Interface mutations in a minibinder against a HigA family antidote protein

The site on this target, the HigA family addiction module antidote protein from Sulfurovum, mixed greasy side chains with many glutamates. A binder had to cover the nonpolar surface without stranding those charges away from water.

Target sequence: MNKIEPIHAGEILLEEFMQPFKISQNALAKSLNVSPRRINEIVNRKRAITADTALRLSNFFGNSAEFWMNLQNKYELEMARDKLSKGIDKEVKLYPALLDGIYTQQLNY

Starting binder, 64 residues: MLSPRDIRFVELLAEAFEDQFRAARERGESPDSVLRFLEFLPENSSSPRAPYLQELIDRFEREQ

Structure prediction before any mutation:
């Protein structure tokens, strides 16, 4: 698979919600009662869509806050998996009690 | 036609809207406002993703 960079939820906000409706960053910030810097940082992938922002976007655009939170969570997991994919299984082991059912026959070693 | 990024964009949107429609149905809420918003997007977008988003909207309307 050709690897592409994970897509930040702010890119979706910019390209599918702001640009088609011709909404500027300053106009959106005013409508959401947040600073223009918050909107600028979100659409430039420098700031996560938090629950506070997701609720404000939901009230303004009419979709759910979960719409925004799920997109952001998926981005964060994809970024983390890309960065840490080889390391986590070496650093964190499965909880030993979950191994009980597999393994009794090999305890004689 | 669609770039790998555009394909991923559409996949993310489809999944997010499917989740929203499912949640609204579980709560007994109408998805009509989301469908109207989605219908606006293809009409006002010059992006290569717009025809695919229209196909997604048509599918959701059939499933309502």
């Amino acid at each position: 698979m050709n690897k592409i960079e994970p897509i930040h939820a702010g890119e979706i906000l910019l390209e599918e919600f702001m640009q088609p409706f011709k909404i500027s960053q300053n106009a959106l910030a005013k409508s959401l009662n947040v600073s223009p810097r918050r909107i600028n940082e979100i659409v430039n992938r420098k700031r996560a869509i938090t629950a506070d922002t997701a609720l404000r976007l939901s009230n303004f655009f009419g979709n759910s806050a979960e719409f925004w939170m799920n997109l952001q969570n998926k981005y964060e997991l994809e970024m983390a998996r890309d960065k840490l994919s080889k390391g986590i299984d070496k650093e964190v082991k499965l909880y030993p009690a979950l191994l009980d059912g597999i393994y009794t026959q090999q305890l004689n070693y | 036609m669609l770039s790998p990024r555009d394909i991923r964009f559409v996949e993310l949107l489809a999944e997010a809207f499917e989740d929203q429609f499912r949640a609204a149905r579980e709560r007994g809420e109408s998805p009509d406002s989301v469908l109207r918003f989605l219908e606006f997007l293809p009409e006002n977008s010059s992006s290569p993703r717009a025809p695919y988003l229209q196909e997604l909207i048509d599918r959701f309307e059939r499933e309502q």

All structures were predicted, and the effects on binding were calculated rather than measured. In each round, a script mutated the incumbent, the best binder up to that point.

Round 1. Leucine 12 to glutamine and alanine 16 to tryptophan altered the binder's first helix, where Leu12 had touched target Ile7 and Lys74, and Ala16 target Phe67 and Leu71. The variant was far less likely to bind, by the model, and had no reliable placement. Lost nonpolar contact or crowding by tryptophan could have been responsible.

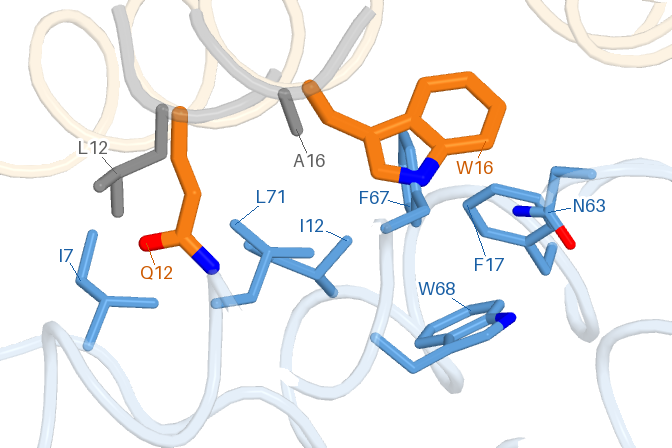
Leucine 12 to glutamine and alanine 16 to tryptophan, overlaid on the earlier pose near target Ile7, Phe67 and Leu71, with old side chains gray, new ones orange and target residues blue. The close-ups each come from a single predicted structure, whose polar contacts are dashed; the text goes by what most predictions agree on, which may be fewer bonds.

Round 2. Phenylalanine 17 to tyrosine added a hydroxyl to a first-helix ring resting against target Phe67. The modelled interaction was essentially unchanged. Tyr17 kept that contact, suggesting that the shared ring was what mattered.

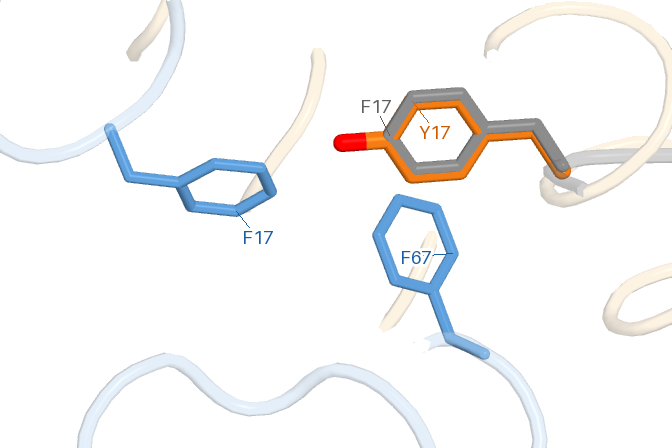
Phenylalanine 17 to tyrosine, with target Phe17 and Phe67.

Round 3. Arginine 5 to lysine accompanied leucine 12 to arginine. Arg5, early in the first helix, had formed salt bridges with target Glu11 and Glu15, while Leu12 lay against Ile7 and Lys74. The pair was expected to hurt. Lys5 touched Ile7 but bridged only to Glu11, and Arg12 traded Ile7 for a bridge to Glu78, perhaps poor compensation for nonpolar packing.

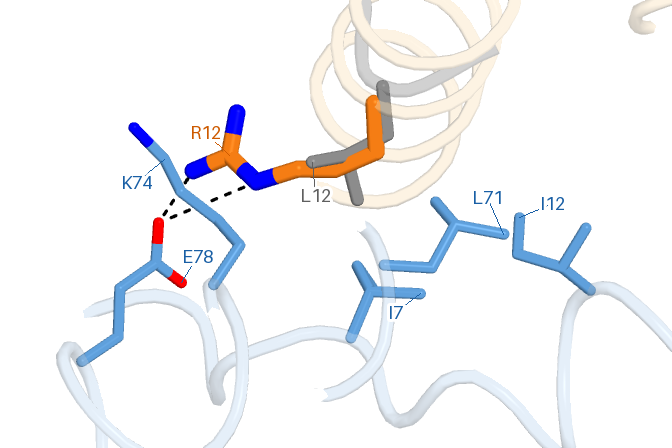
Leucine 12 to arginine, with target Ile7, Lys74 and Glu78.

Round 4. Arginine 5 to isoleucine removed the partner of target Glu11 and Glu15, and leucine 13 to methionine replaced a first-helix contact with Ile12 and Glu16. The modelled interaction got weaker. Ile5 met target Ile4 and Ile7, and Met13 additionally reached Phe67, but these gains apparently did not offset the lost salt bridges and a lost hydrogen bond from binder Gln20 to target Ser64.

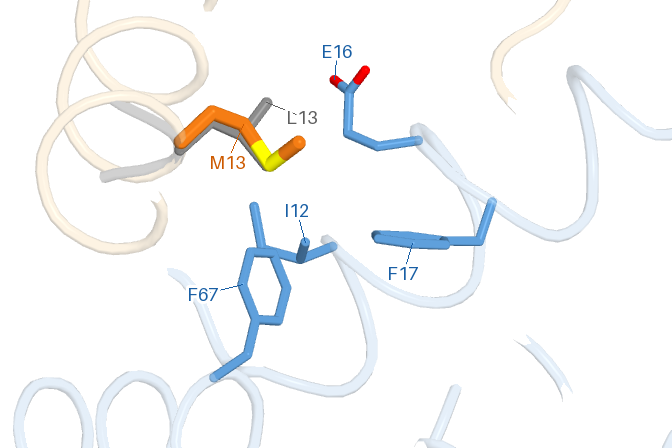
Leucine 13 to methionine, with target Ile12, Glu16 and Phe67.

Round 5. Arginine 8 to serine came with alanine 16 to tyrosine. Arg8 had lain along target Ile4 and Ile7 and paired with Glu78; Ala16 had faced Phe67 and Leu71. By the model, binding became much less likely, and no dependable pose emerged. A large ring at 16 was again suspect, although serine also gave up the salt bridge.

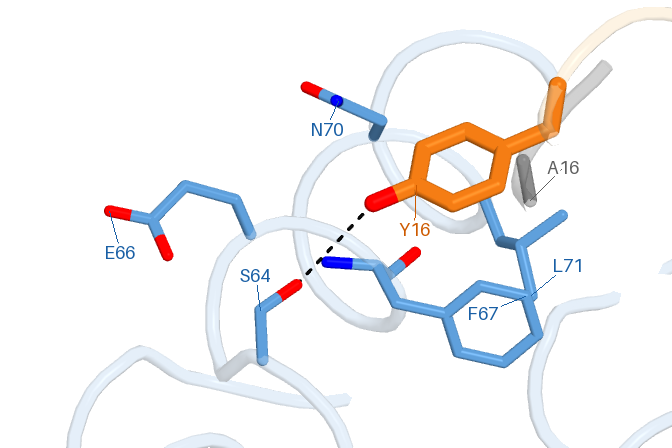
Alanine 16 to tyrosine, with target Phe67, Asn70 and Leu71.

Round 6. Glutamine 20 to arginine was combined with phenylalanine 37 to alanine. Gln20 had touched target Asn63 and hydrogen-bonded to the Ser64 backbone, while second-helix Phe37 covered target Phe17 and Phe21. These mutations were expected to hurt badly, and the binder could not be placed with confidence. Arginine may have fitted the loop poorly, or alanine may have left the aromatic patch bare.

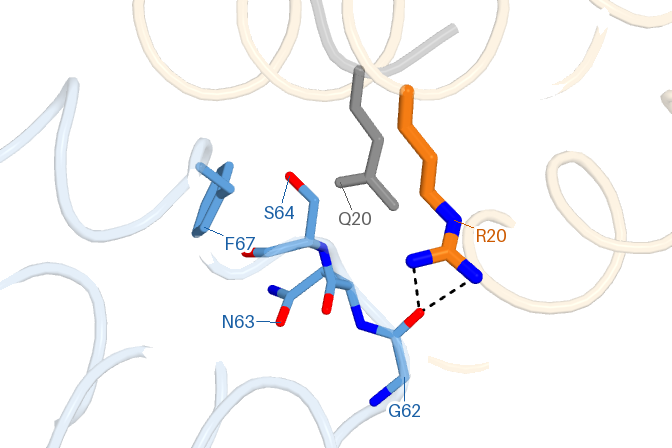
Glutamine 20 to arginine, with target Asn63, Ser64 and Phe67.

Round 7. Arginine 8 to lysine changed the partner of target Glu78, and phenylalanine 37 to histidine the ring against target Phe17 and Phe21. The variant was about as likely to bind as the incumbent, by the model, and was not retained. Both residues preserved their contacts, with His37 adding a hydrogen bond to the target's Glu16 backbone. Keeping a positive charge and a ring seemed sufficient.

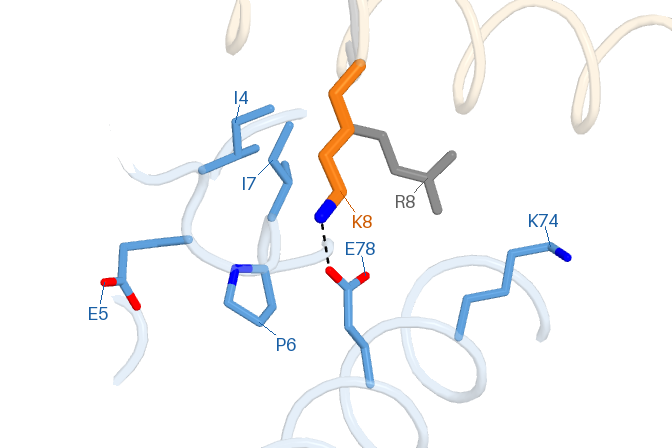
Arginine 8 to lysine, with target Ile4, Ile7 and Glu78.

Round 8. Glutamine 20 to glutamate altered the contact with target Asn63 and Ser64, while arginine 49 to alanine removed a loop residue's salt bridges to target Glu15 and Glu16. The modelled interaction got stronger, and this variant became the incumbent. Glu20 kept the Ser64 backbone bond and added one to its side chain, whereas Ala49 only grazed Glu16. Binder Arg5 exchanged its Glu15 bridge for hydrogen bonds to the backbone of target Glu5 and Pro6. A carboxylate plausibly suited the serine's donor groups, but neither mutation was tested alone.

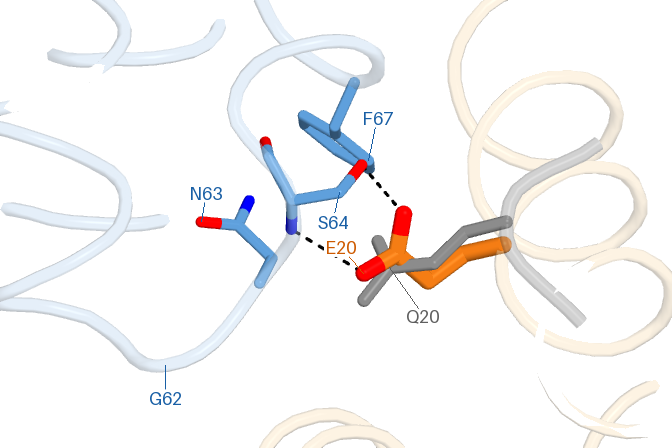
Glutamine 20 to glutamate, with target Asn63, Ser64 and Phe67.

Round 9. Arginine 8 to lysine was tried by itself, where arginine touched target Ile7 and paired with Glu78. It was expected neither to help nor to hurt, and Arg8 stayed. Lys8 held both contacts and also met Ile4, implying that either long, positive side chain would serve.

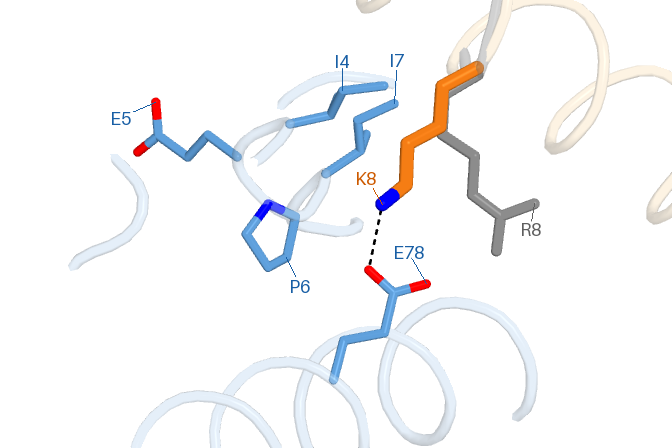
Arginine 8 to lysine, with target Ile4, Ile7 and Glu78.

Round 10. Proline 4 to alanine and leucine 13 to asparagine affected first-helix contacts with target Ile4 and Glu16, respectively. The modelled interaction weakened sharply. Both contacts persisted and so did not explain the decline, though asparagine is polar and generally forms helices less readily than leucine.

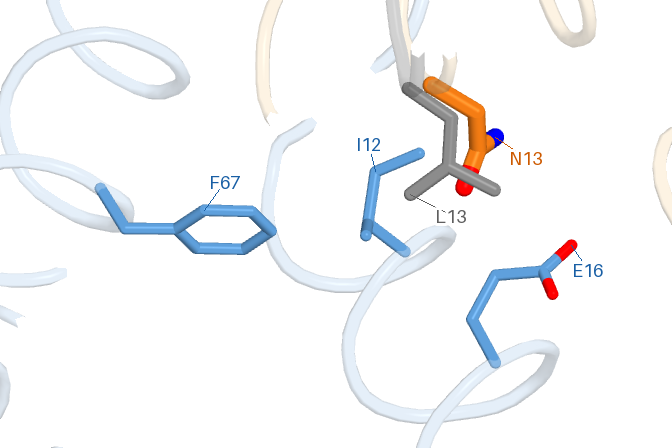
Leucine 13 to asparagine, with target Ile12, Glu16 and Phe67.

Round 11. Proline 4 to asparagine, beside target Ile4, was paired with arginine 5 to methionine. Arg5 had touched target Ile4 and Ile7, bonded to the Glu5 and Pro6 backbone and bridged to Glu11, despite lying near the like-charged Arg45. The model rated this variant far less likely to bind and gave no trustworthy pose. Methionine could not reproduce that polar network, though losing proline may also have mattered.

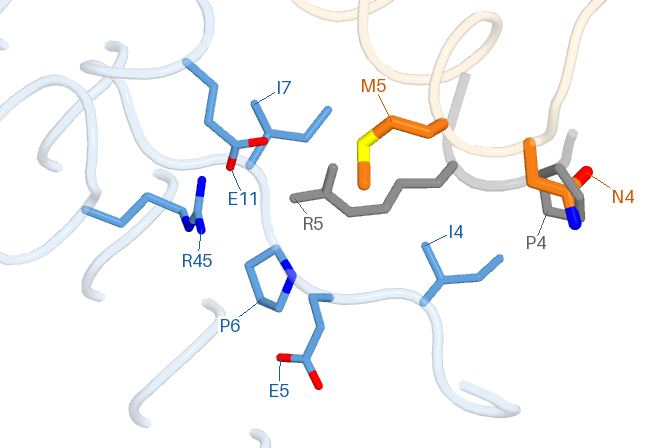
Proline 4 to asparagine and arginine 5 to methionine, with target Ile4, Glu5, Pro6 and Glu11.

Round 12. Leucine 12 to valine shortened a side chain now touching only target Ile7, and alanine 24 to leucine enlarged a first-helix residue with no consistent target contact. The pair was expected to help, and both were carried forward. Val12 met Ile7 and Lys74, binder Leu13 regained target Ile12, and Leu24 still lacked a stable partner. Valine may have let the helix seat better, or Leu24 may have acted within the binder.

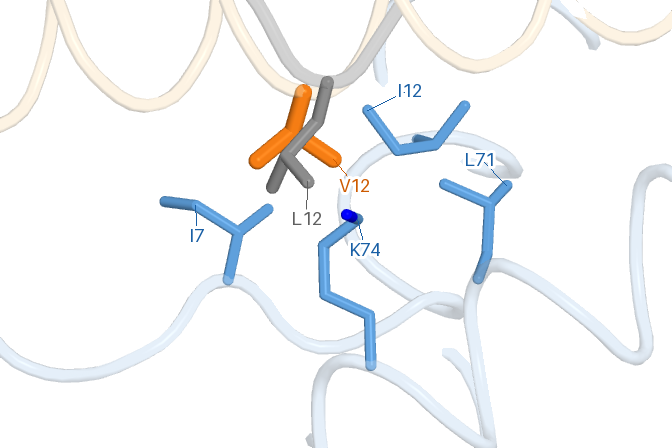
Leucine 12 to valine, with target Ile7, Ile12 and Lys74.

Round 13. Leucine 41 to arginine replaced a second-helix contact with target Glu16 and Pro20; leucine 56 to arginine changed a third-helix residue without a lasting target contact. Binding was much less likely, by the model. Arg41 bridged to Glu16 and touched Phe21, but binder Ser45 and Ser46 lost hydrogen bonds to the target, and Arg56 found no steady partner. The new charges may have disturbed the interface or the binder's own packing.

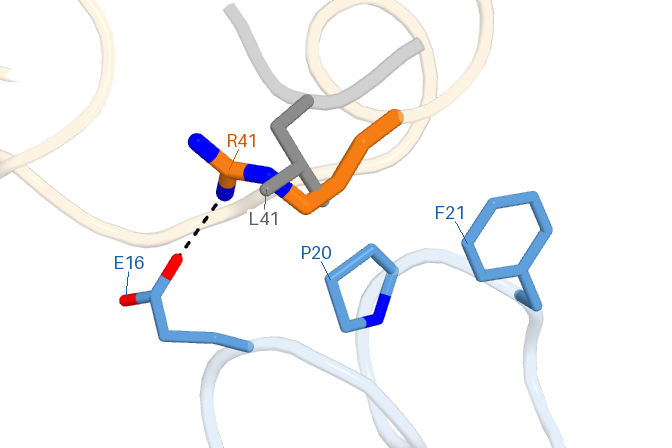
Leucine 41 to arginine, with target Glu16, Pro20 and Phe21.

Round 14. Proline 42 to alanine changed a second-helix residue that made no regular contact with the target. The modelled interaction strengthened, making this the incumbent. Ala42 gained no contact, and a hydrogen bond from the binder's Ser46 backbone to target Gln19 disappeared. The benefit was presumably indirect, since alanine restores the helical backbone hydrogen bond that proline cannot donate.

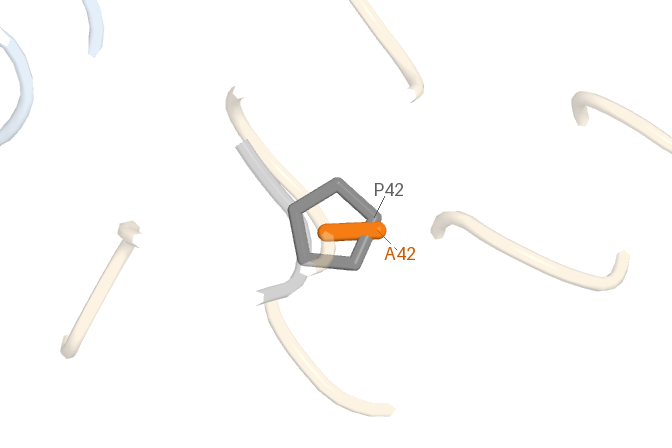
Proline 42 to alanine, with no target residue near enough to be drawn.

Round 15. Glutamate 20 to serine was made with leucine 41 to isoleucine. Glu20 had bonded to target Ser64 and leaned on Phe67, and Leu41 had touched Glu16 and Pro20. The combination was expected to hurt severely. Ser20 retained the hydrogen bonds but packed only against Phe67, and Ile41 lost Pro20. Those bonds alone were apparently not enough; glutamate's length and charge or leucine's shape may have counted too.

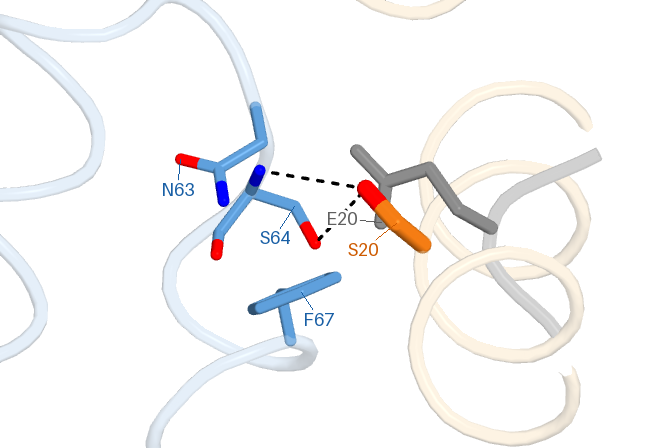
Glutamate 20 to serine, with target Asn63, Ser64 and Phe67.

Round 16. Phenylalanine 40 to isoleucine removed a second-helix ring from target Pro20 and Phe21, and serine 47 to histidine replaced a loop residue hydrogen-bonded to target Glu16. By the model, the variant was less likely to bind. Ile40 reached only Phe21 and His47 merely brushed Glu15 and Glu16, so either reduced coverage or the missing bond could have been the cause.

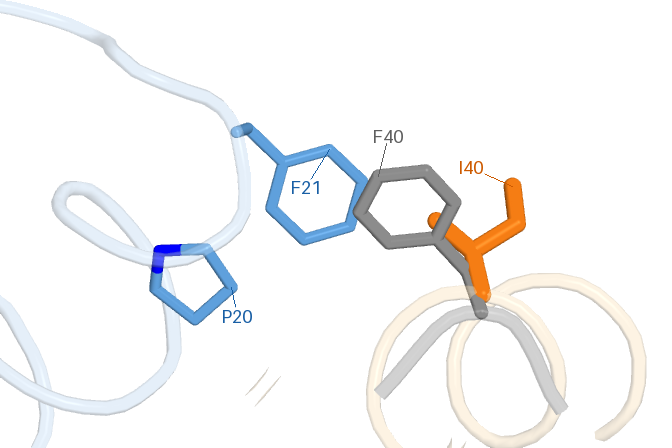
Phenylalanine 40 to isoleucine, with target Pro20 and Phe21.

Round 17. Arginine 5 to isoleucine came with phenylalanine 9 to alanine. Arg5 had engaged target Glu11 and the nearby loop backbone, while first-helix Phe9 spanned Ile7, Glu11, Ile12, Glu15 and Glu16. The modelled interaction became far weaker, with no credible pose. Removing a polar anchor and a broad packing surface together probably left this end of the helix little to hold.

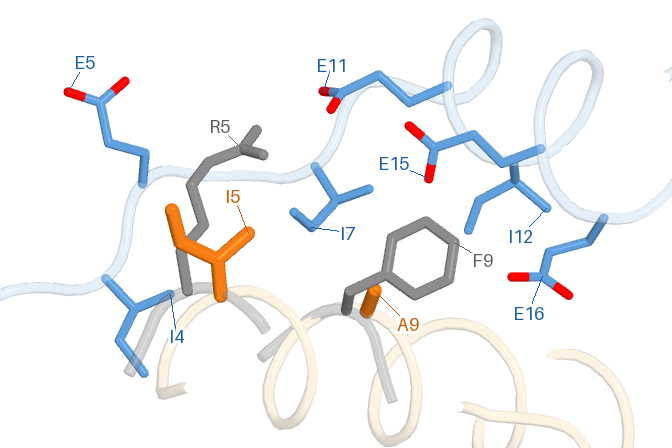
Arginine 5 to isoleucine and phenylalanine 9 to alanine, with target Ile7, Glu11, Ile12 and Glu15.

Round 18. Alanine 16 to valine enlarged the contact with target Phe67 and Leu71, and asparagine 44 to glutamate changed a second-helix residue that scarcely reached Pro20. The pair was expected to hurt greatly. Val16 additionally met target Asn70 and Glu44 met Phe21, but binder Arg5 lost its backbone hydrogen bonds. Even modest bulk at 16 may have shifted the helix, though added negative charge near an acidic surface was another possibility.

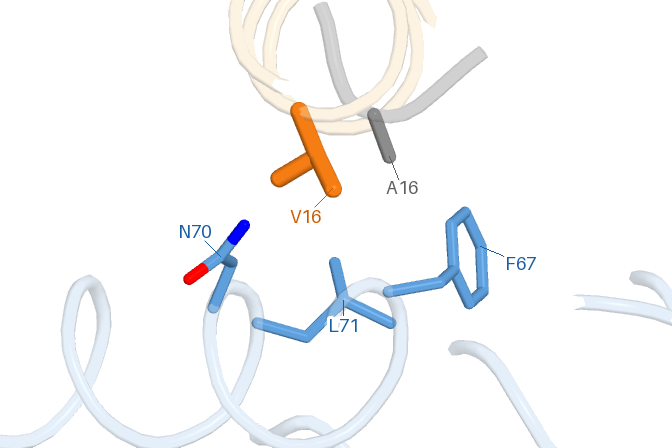
Alanine 16 to valine, with target Phe67, Asn70 and Leu71.

The best design overall came from round 14 and carried leucine 12 to valine, glutamine 20 to glutamate, alanine 24 to leucine, proline 42 to alanine and arginine 49 to alanine. By the model, it was far more likely to bind than the starting design, and its interface was confidently predicted.

Final binder: MLSPRDIRFVEVLAEAFEDEFRALRERGESPDSVLRFLEFLAENSSSPAAPYLQELIDRFEREQ

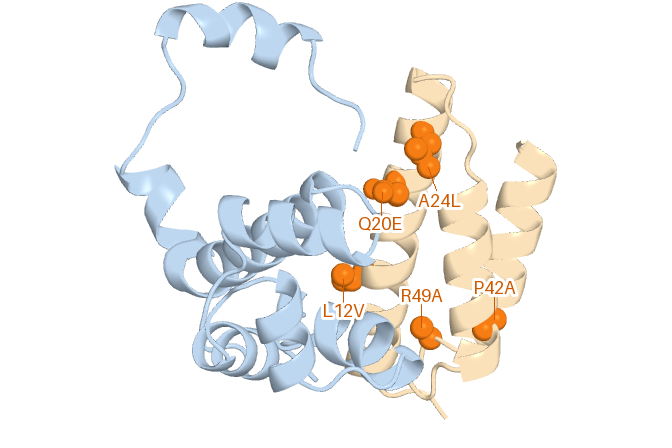
The final complex, with the target pale blue, the binder pale orange and side chains that differ from the start as orange spheres.

The predictions favored a first helix with polar anchors flanking a nonpolar face: Arg5 for target Glu11 and the adjacent backbone, arginine or lysine at 8 for Glu78, and Glu20 for Ser64. Between them, Phe9, Val12 and Leu13 covered target Ile7 and Ile12, while a small Ala16 and an aromatic residue at 17 met Phe67. On the second helix, the favored design placed rings at 37 and 40 and leucine at 41 over target Phe17, Pro20 and Phe21, with alanine rather than proline at 42; binder Ser45 and Ser47 then bonded to target Glu16. Although these positions were mostly tested in pairs, the predictions argued against replacing Arg5, enlarging Ala16, shrinking Phe9 or Phe37, and putting polar or charged residues at 12, 13 or 41, even where a new salt bridge formed.